The starting design is a 118-residue nanobody directed at a thioredoxin from Streptosporangiales.

Target sequence: MSTAIATTDTFDELINGDLPVLVEFGAVWCGPCRMIEPVLEEMSVEYADRLRVAKIDVDEHPEIAMRYGALSVPTLILFKDGEQIRRTVGARPKRQLLKALEGGF

Starting nanobody: QVQLVESGGGLVQAGGSLRLSCVVSGSIFSSSAMGWYRQAPGKQRELVAAIFVSGNTHYVDSVKGRFTISKDNAKKTVYLQMNSLKPEDTADYFCNLGSASIDGATVWGQGTQVTVSS

Predicted structure:
Amino acid sequence: MSTAIATTDTFDELINGDLPVLVEFGAVWCGPCRMIEPVLEEMSVEYADRLRVAKIDVDEHPEIAMRYGALSVPTLILFKDGEQIRRTVGARPKRQLLKALEGGF
Amino acid sequence: QVQLVESGGGLVQAGGSLRLSCVVSGSIFSSSAMGWYRQAPGKQRELVAAIFVSGNTHYVDSVKGRFTISKDNAKKTVYLQMNSLKPEDTADYFCNLGSASIDGATVWGQGTQVTVSS
Repeated sequence: MSTAIATTDTFDELINGDLPVLVEFGAVWCGPCRMIEPVLEEMSVEYADRLRVAKIDVDEHPEIAMRYGALSVPTLILFKDGEQIRRTVGARPKRQLLKALEGGF
Repeated sequence: QVQLVESGGGLVQAGGSLRLSCVVSGSIFSSSAMGWYRQAPGKQRELVAAIFVSGNTHYVDSVKGRFTISKDNAKKTVYLQMNSLKPEDTADYFCNLGSASIDGATVWGQGTQVTVSS
């Protein structure tokens, strides 16, 4: 399953779904965001049965970015049952990202 | 390296106003989103107002209509005008810039204390 695109209208339904959701807060102007795209796509396929992966553009959806204080990009937040349970900032290698999310899915 | 200096806090009675300033050095100010955060005793630091690179501004519900964020690119300064202050607004206030980063490093200033008495 590929990385989904979240919007202001779809965000609440997404994070309240039946699986934990890893959301990347990013922007078009964010070079580091492009560096982690392959990692997120790998995770979306590898963990498809227990994790959803999505991204949201902070300039297009500032209300959501504001709600979670995601002004620095990329910011990755893991949601479970609508609640933020893990958070990391920056374009980290896959191993460091998985360590930051440990226990969350 | 980024340096942030907040000022303009103080003691004010409920219903009063304060204007906070944050001078930023060591960064490309005009290409960064900027935010004002606050941290009340025993609480996590929370983002309360943001101005994005586009110039659009956004606020948490508890301050909408009362707080206004703005910036002056020439002075590399971001402002928070706080009106109709309530005791619940009592906190240390910090500014910060959002940036695109690989390592996620964040630098904070000392903040400026706002105390709102009833």

Residues are numbered sequentially along each chain, without an antibody numbering scheme. All structures and binding outcomes here are computed predictions, with no experiment behind them.

The nanobody's framework residue Leu47 and CDR2 residues Ala50, Phe52 and His58 cover a largely nonpolar target patch around Pro62, Met66 and Leu71. In CDR3, Ser99 and Ser101 form backbone hydrogen bonds with target Val73, while Ala100 and Ile102 rest against target Pro32. Each new design mutates the template, meaning the best design so far, and is compared with it.

## Design 1

Leucine in place of Ile102 is predicted to hurt binding. Isoleucine lies against target Pro32 and Met35, its backbone bonded to target Ala91. Leucine yields no reliable pose, so side-chain shape may matter here beyond hydrophobicity.

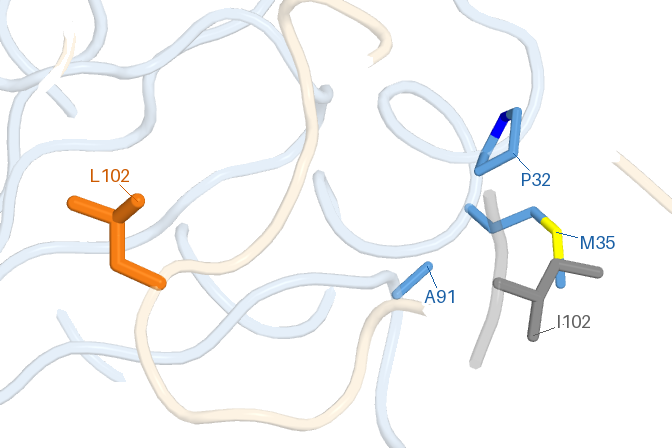
Leucine in place of Ile102, overlaid on the template's pose near target Pro32, Met35 and Ala91 (old side chain gray, new orange, target blue). These views use one predicted model apiece and draw its polar contacts as dashes; the description keeps to bonds found in a majority of the models.

## Design 2

With proline in place of Ser54, the target is expected to be held more tightly. Serine has no consistent partner, whereas proline meets target Asp59. Its ring may also stiffen CDR2. This design becomes the template.

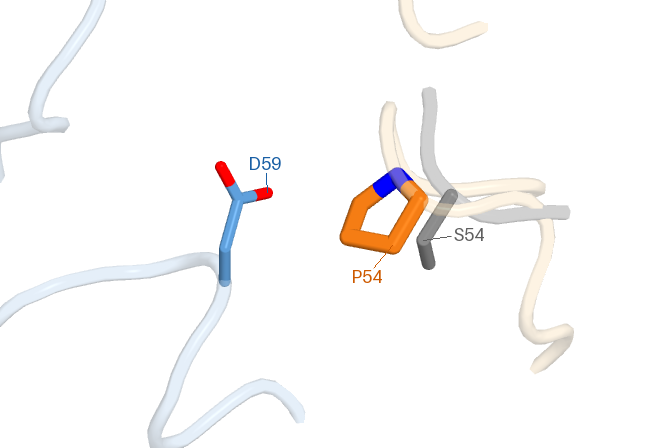
Proline in place of Ser54, beside target Asp59.

## Design 3

Valine in place of Ala50 is predicted to weaken binding greatly. Alanine's methyl group sits against target Leu71, and with valine the model cannot place the binder confidently. A branched side chain probably crowds this spot.

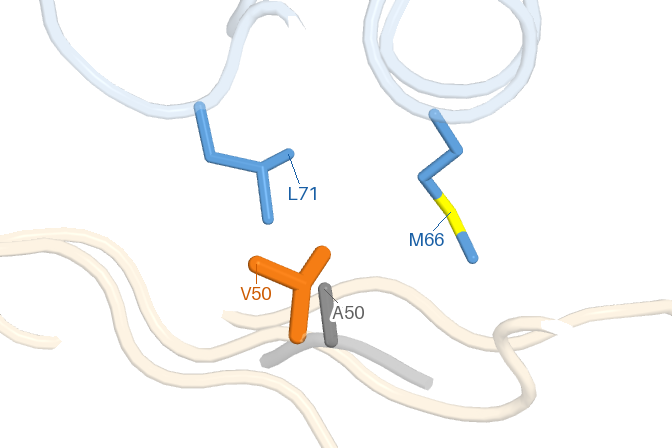
Valine in place of Ala50, with target Met66 and Leu71.

## Design 4

The design with lysine in place of His58 falls far below the template in predicted binding. Histidine contacts target Pro62 and Met66; lysine gives no dependable pose. A flexible, charged chain may be a poor substitute for a ring on these nonpolar residues.

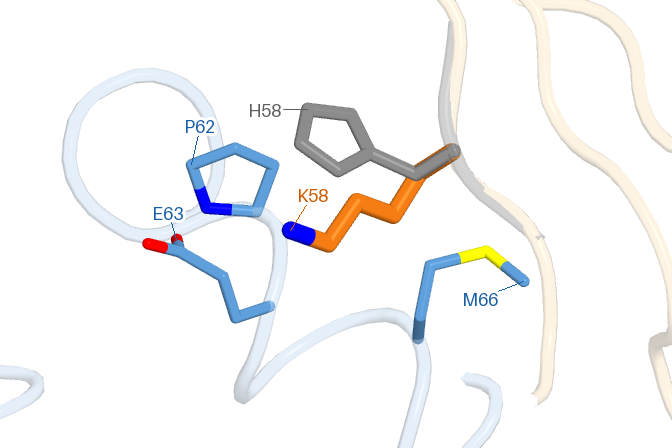
Lysine in place of His58, overlaid on the template's pose near target Pro62, Glu63 and Met66.

## Design 5

Asparagine in place of Ser101 severely impairs modelled binding. Serine's backbone pairs with target Val73 and Ala91, and no convincing pose survives the mutation. Such close backbone pairing may leave little room for a larger side chain.

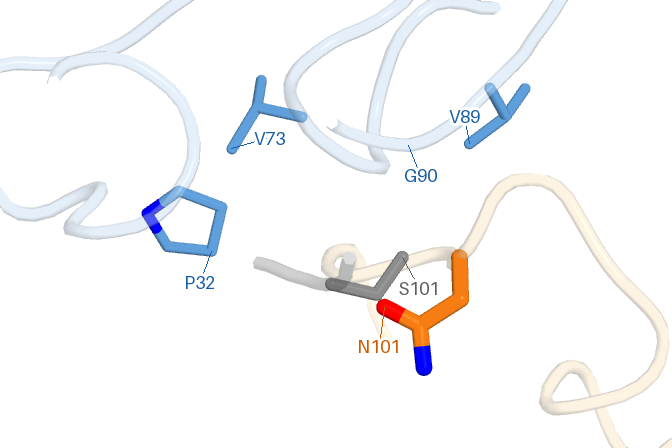
Asparagine in place of Ser101, overlaid on the template's pose near target Pro32, Val73, Val89 and Gly90.

## Design 6

Threonine in place of Ala50, together with valine in place of Phe52, sharply reduces predicted affinity. Both original residues touch target Leu71, and Phe52 also reaches target Pro62 and Ala65. The new pose is too uncertain to read: crowding at 50, loss of the aromatic ring, or both could be responsible.

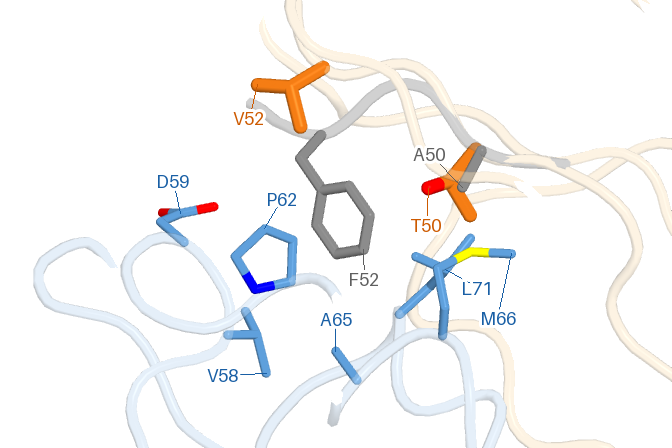
Threonine and valine in place of Ala50 and Phe52, overlaid on the template's pose near target Pro62, Ala65 and Leu71.

## Design 7

Glycine in place of Ser99 helps binding in the model. The backbone keeps its bond to target Val73 and bonds to target Leu71, where serine bonded to Ser72. Binder Ala33 also reaches target Leu71, though Ile102 leaves target Met35. Glycine's flexibility plausibly lets the backbones fit more closely. This is the new template.

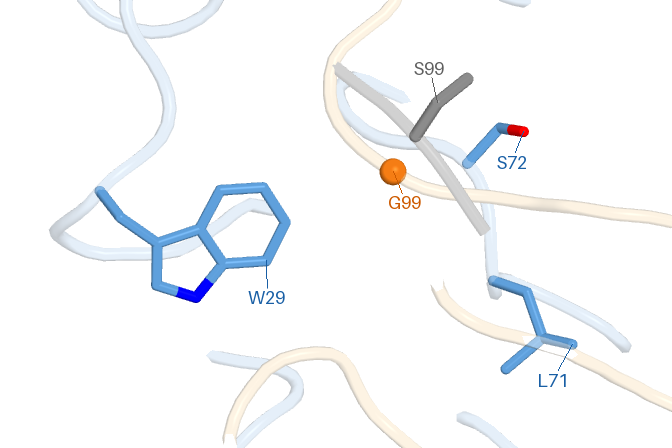
Glycine in place of Ser99, with target Trp29, Leu71 and Ser72.

## Design 8

With isoleucine in place of Ala100, the predicted grip on the target is much weaker. The larger side chain adds target Trp29 and Cys30 to its contact with Pro32. However, Gly99 and Ala33 lose target Leu71, and Phe52 loses target Met66. The local gain seems to cost fit elsewhere.

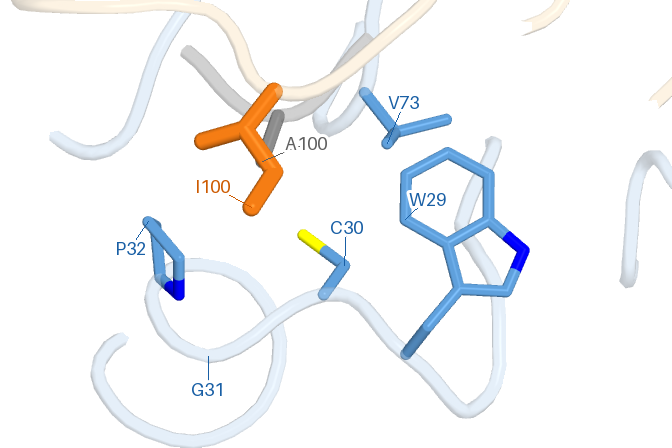
Isoleucine in place of Ala100, with target Trp29, Cys30 and Pro32.

## Design 9

Serine in place of Gly104 is predicted to weaken binding. Glycine only grazes target Val89, Gly90 and Arg92, and serine finds no lasting partner. Asp103 loses its backbone bond to target Arg92 and Ala50 leaves target Leu71, suggesting an indirect effect.

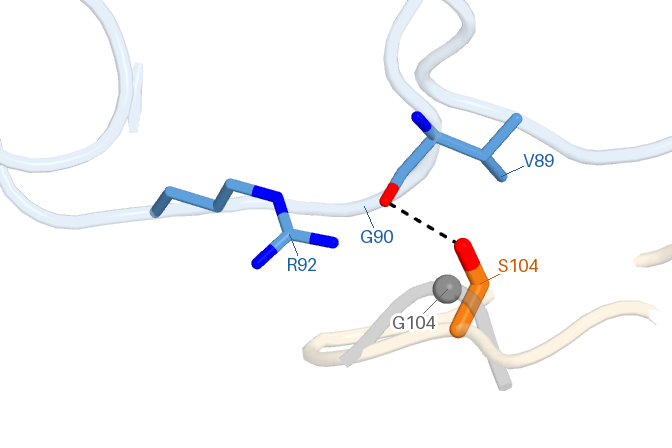
Serine in place of Gly104, with target Val89, Gly90 and Arg92.

## Design 10

The design with methionine in place of Phe52 and isoleucine in place of Ala100 underperforms the template in predicted binding. The pose shifts. Methionine keeps target Leu71 and gains Trp29, but gives up the ring's contacts with Val58, Pro62, Ala65 and Met66. Ile100 sits away from target Pro32. New hydrogen bonds from Asn56 and His58 to target Asp59 apparently cannot compensate.

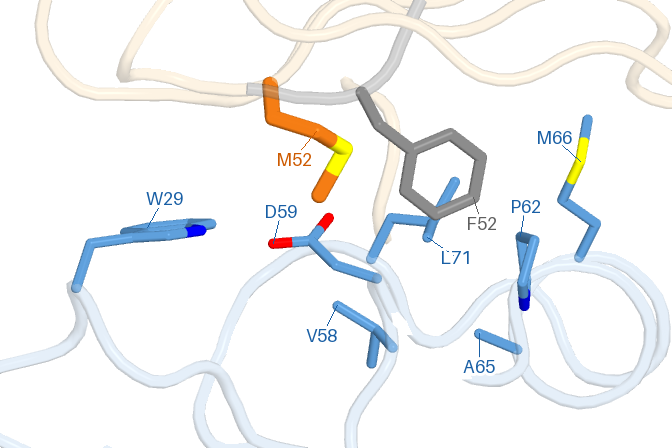
Methionine in place of Phe52, with target Trp29, Val58, Pro62, Met66 and Leu71.

## Design 11

Proline in place of Asp103 badly impairs predicted binding. The backbone bond to target Arg92 disappears, and proline makes no stable contact. Tyr37 gains target Leu71, but Ala50 loses it, and Phe52 leaves target Pro62 and Ala65. Proline's restricted backbone may distort CDR3.

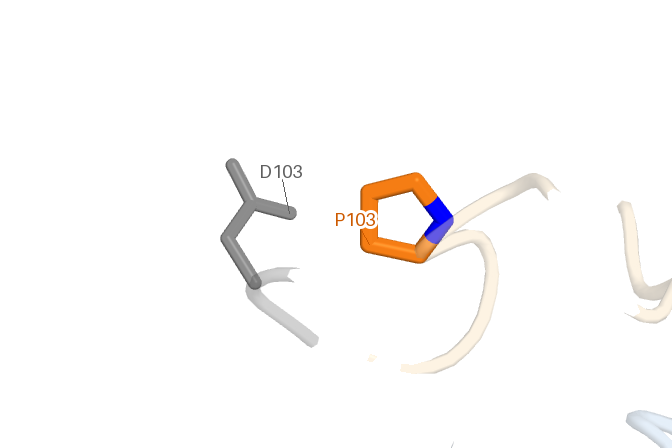
Proline in place of Asp103, with the old binder overlaid on the new pose.

## Design 12

Alanine in place of Ser101, with threonine in place of Ile102, is roughly neutral for predicted affinity. Alanine preserves the backbone bond to target Val73. Threonine loses target Pro32 and Ala91, and Asp103 loses target Arg92. The contacts do not explain why this costs so little. The template stays.

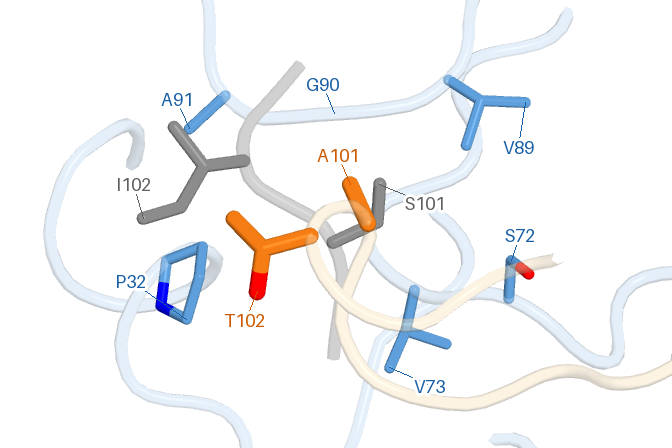
Alanine and threonine in place of Ser101 and Ile102, near target Pro32, Val73 and Ala91.

## Design 13

Isoleucine in place of Ala100, combined with proline in place of Asp103, hurts modelled binding considerably. Ile100 again spans target Trp29, Cys30 and Pro32, and Pro103 lies against target Gly90 and Arg92. Ser101 gains hydrogen bonds, but Ile102 loses target Pro32 and Ala91. Neither mutation rescues the other.

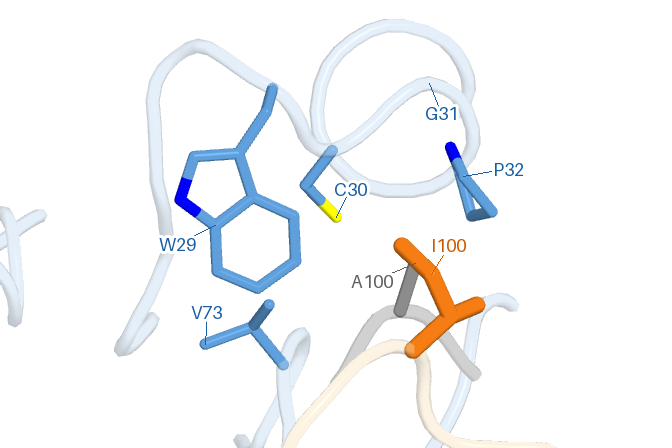
Isoleucine in place of Ala100, with target Trp29, Cys30, Pro32 and Val73.

## Design 14

With phenylalanine in place of Met34 and isoleucine in place of Ala100, the target is expected to be held more tightly. Ile100, Phe52 and Pro54 now gather around target Trp29, and Tyr37 replaces Ala33 and Ala50 against target Leu71.

Design 8 carries Ile100 alone, so Phe34 makes the difference between the two. Like methionine, it scarcely brushes target Leu71, so it may act by reshaping the nanobody beneath its loops. Phe34 is not tested alone, and both mutations enter the template.

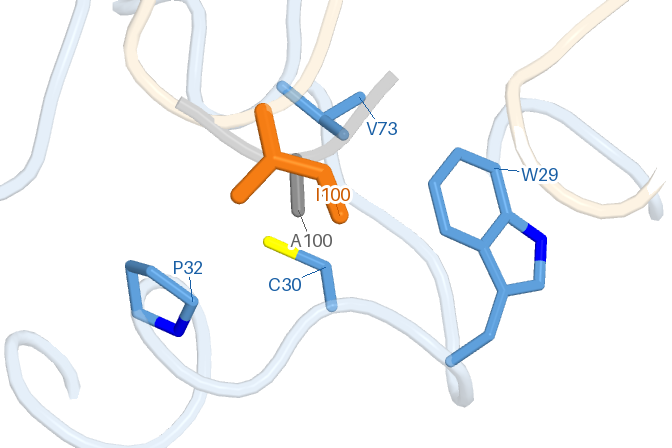
Isoleucine in place of Ala100, with target Trp29, Cys30, Pro32 and Val73.

## Design 15

On this template, proline in place of Asp103 is predicted to weaken binding greatly. Aspartate only skims target Val89, while proline contacts target Gly90. Yet Tyr37 loses target Leu71, Ala50 loses target Met66, and Phe52 swings from target Trp29 back to Pro62 and Ala65. Again, a loop constraint may be unsettling distant contacts.

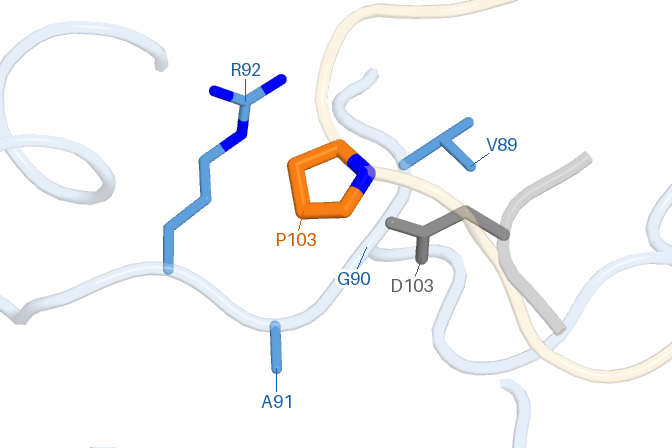
Proline in place of Asp103 near target Val89, Gly90, Ala91 and Arg92, with the old binder overlaid on the new pose.

## Design 16

The design with arginine in place of Gly99 trails the template badly in predicted binding. Backbone bonds to target Ser72 and Val73 remain, but the one to Leu71 goes, as do Tyr37's contact with that leucine and Phe52's with target Trp29. Serine also lacks this bond, suggesting that a side chain obstructs the close approach.

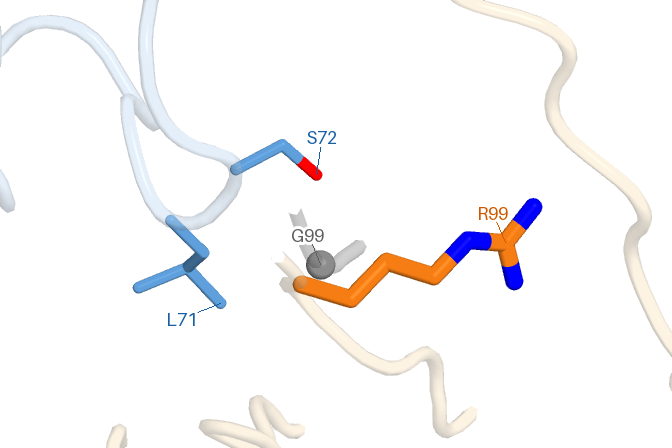
Arginine in place of Gly99, with target Leu71 and Ser72.

## Design 17

Threonine in place of Gly104 has little effect on modelled binding, and the template stays. Neither residue engages the target consistently. Serine's penalty here came on an earlier template, so tolerance may depend on the surrounding loop.

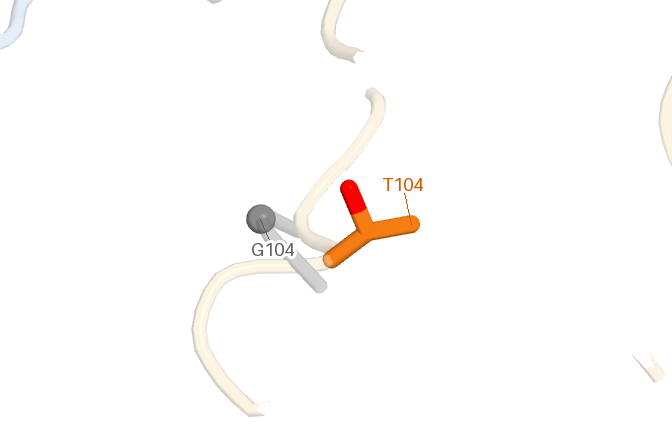
Threonine in place of Gly104, with no target residue close enough to draw.

## Design 18

Isoleucine in place of Leu97 greatly reduces predicted affinity. Leucine lightly touches target Leu71, and isoleucine lightly touches target Ser72. As in design 15, Tyr37, Ala50 and Phe52 lose target Leu71, Met66 and Trp29, respectively. Leu97 probably matters by supporting the loop.

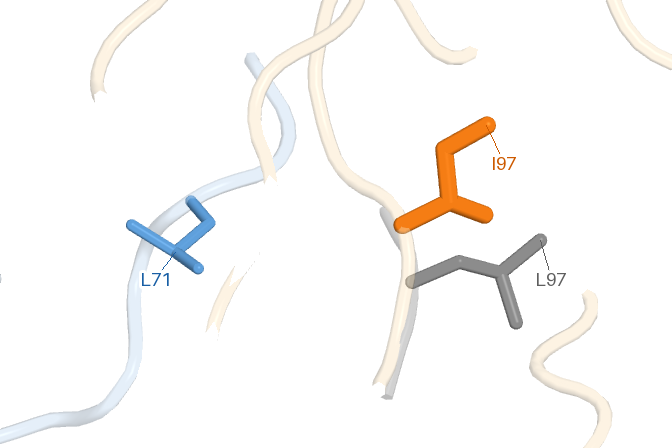
Isoleucine in place of Leu97, beside target Leu71.

## What the target wants

Design 14 is the best overall, carrying Phe34, Pro54, Gly99 and Ile100. It has a confidently modelled interface and is predicted to bind far better than the start.

Final sequence: QVQLVESGGGLVQAGGSLRLSCVVSGSIFSSSAFGWYRQAPGKQRELVAAIFVPGNTHYVDSVKGRFTISKDNAKKTVYLQMNSLKPEDTADYFCNLGGISIDGATVWGQGTQVTVSS

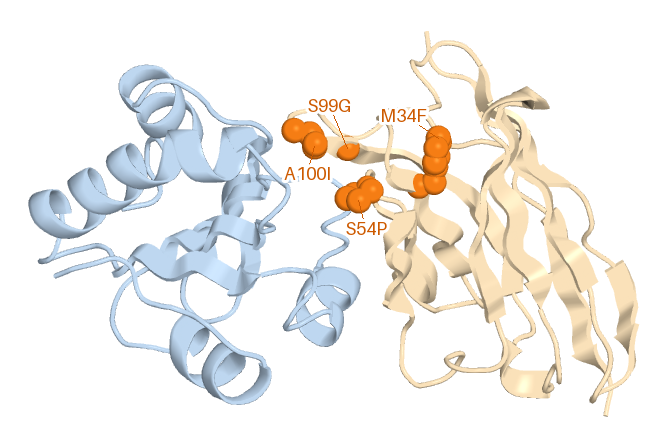
The final complex, with the target pale blue, the binder pale orange and mutated side chains as orange spheres.

The predictions favor nonpolar cover for target Trp29, Met66 and Leu71. The binder supplies it with aromatic Tyr37 and Phe52, aliphatic Leu47 and Val60, a small Ala50, and Pro54. Ile100 helps cover target Trp29 and Pro32, but is favored only alongside Phe34. Polar Asn56 and His58 provide hydrogen bonds to target Asp59.

They also favor close CDR3 backbone pairing with target Leu71 through Val73, using glycine at binder position 99 and a small residue at 101. They disfavor branching at 50, lysine at 58, isoleucine at 97, bulk at 99 or 101, leucine at 102 and proline at 103. Extra contact at one position is worth little in these models if it disturbs the fit of the rest.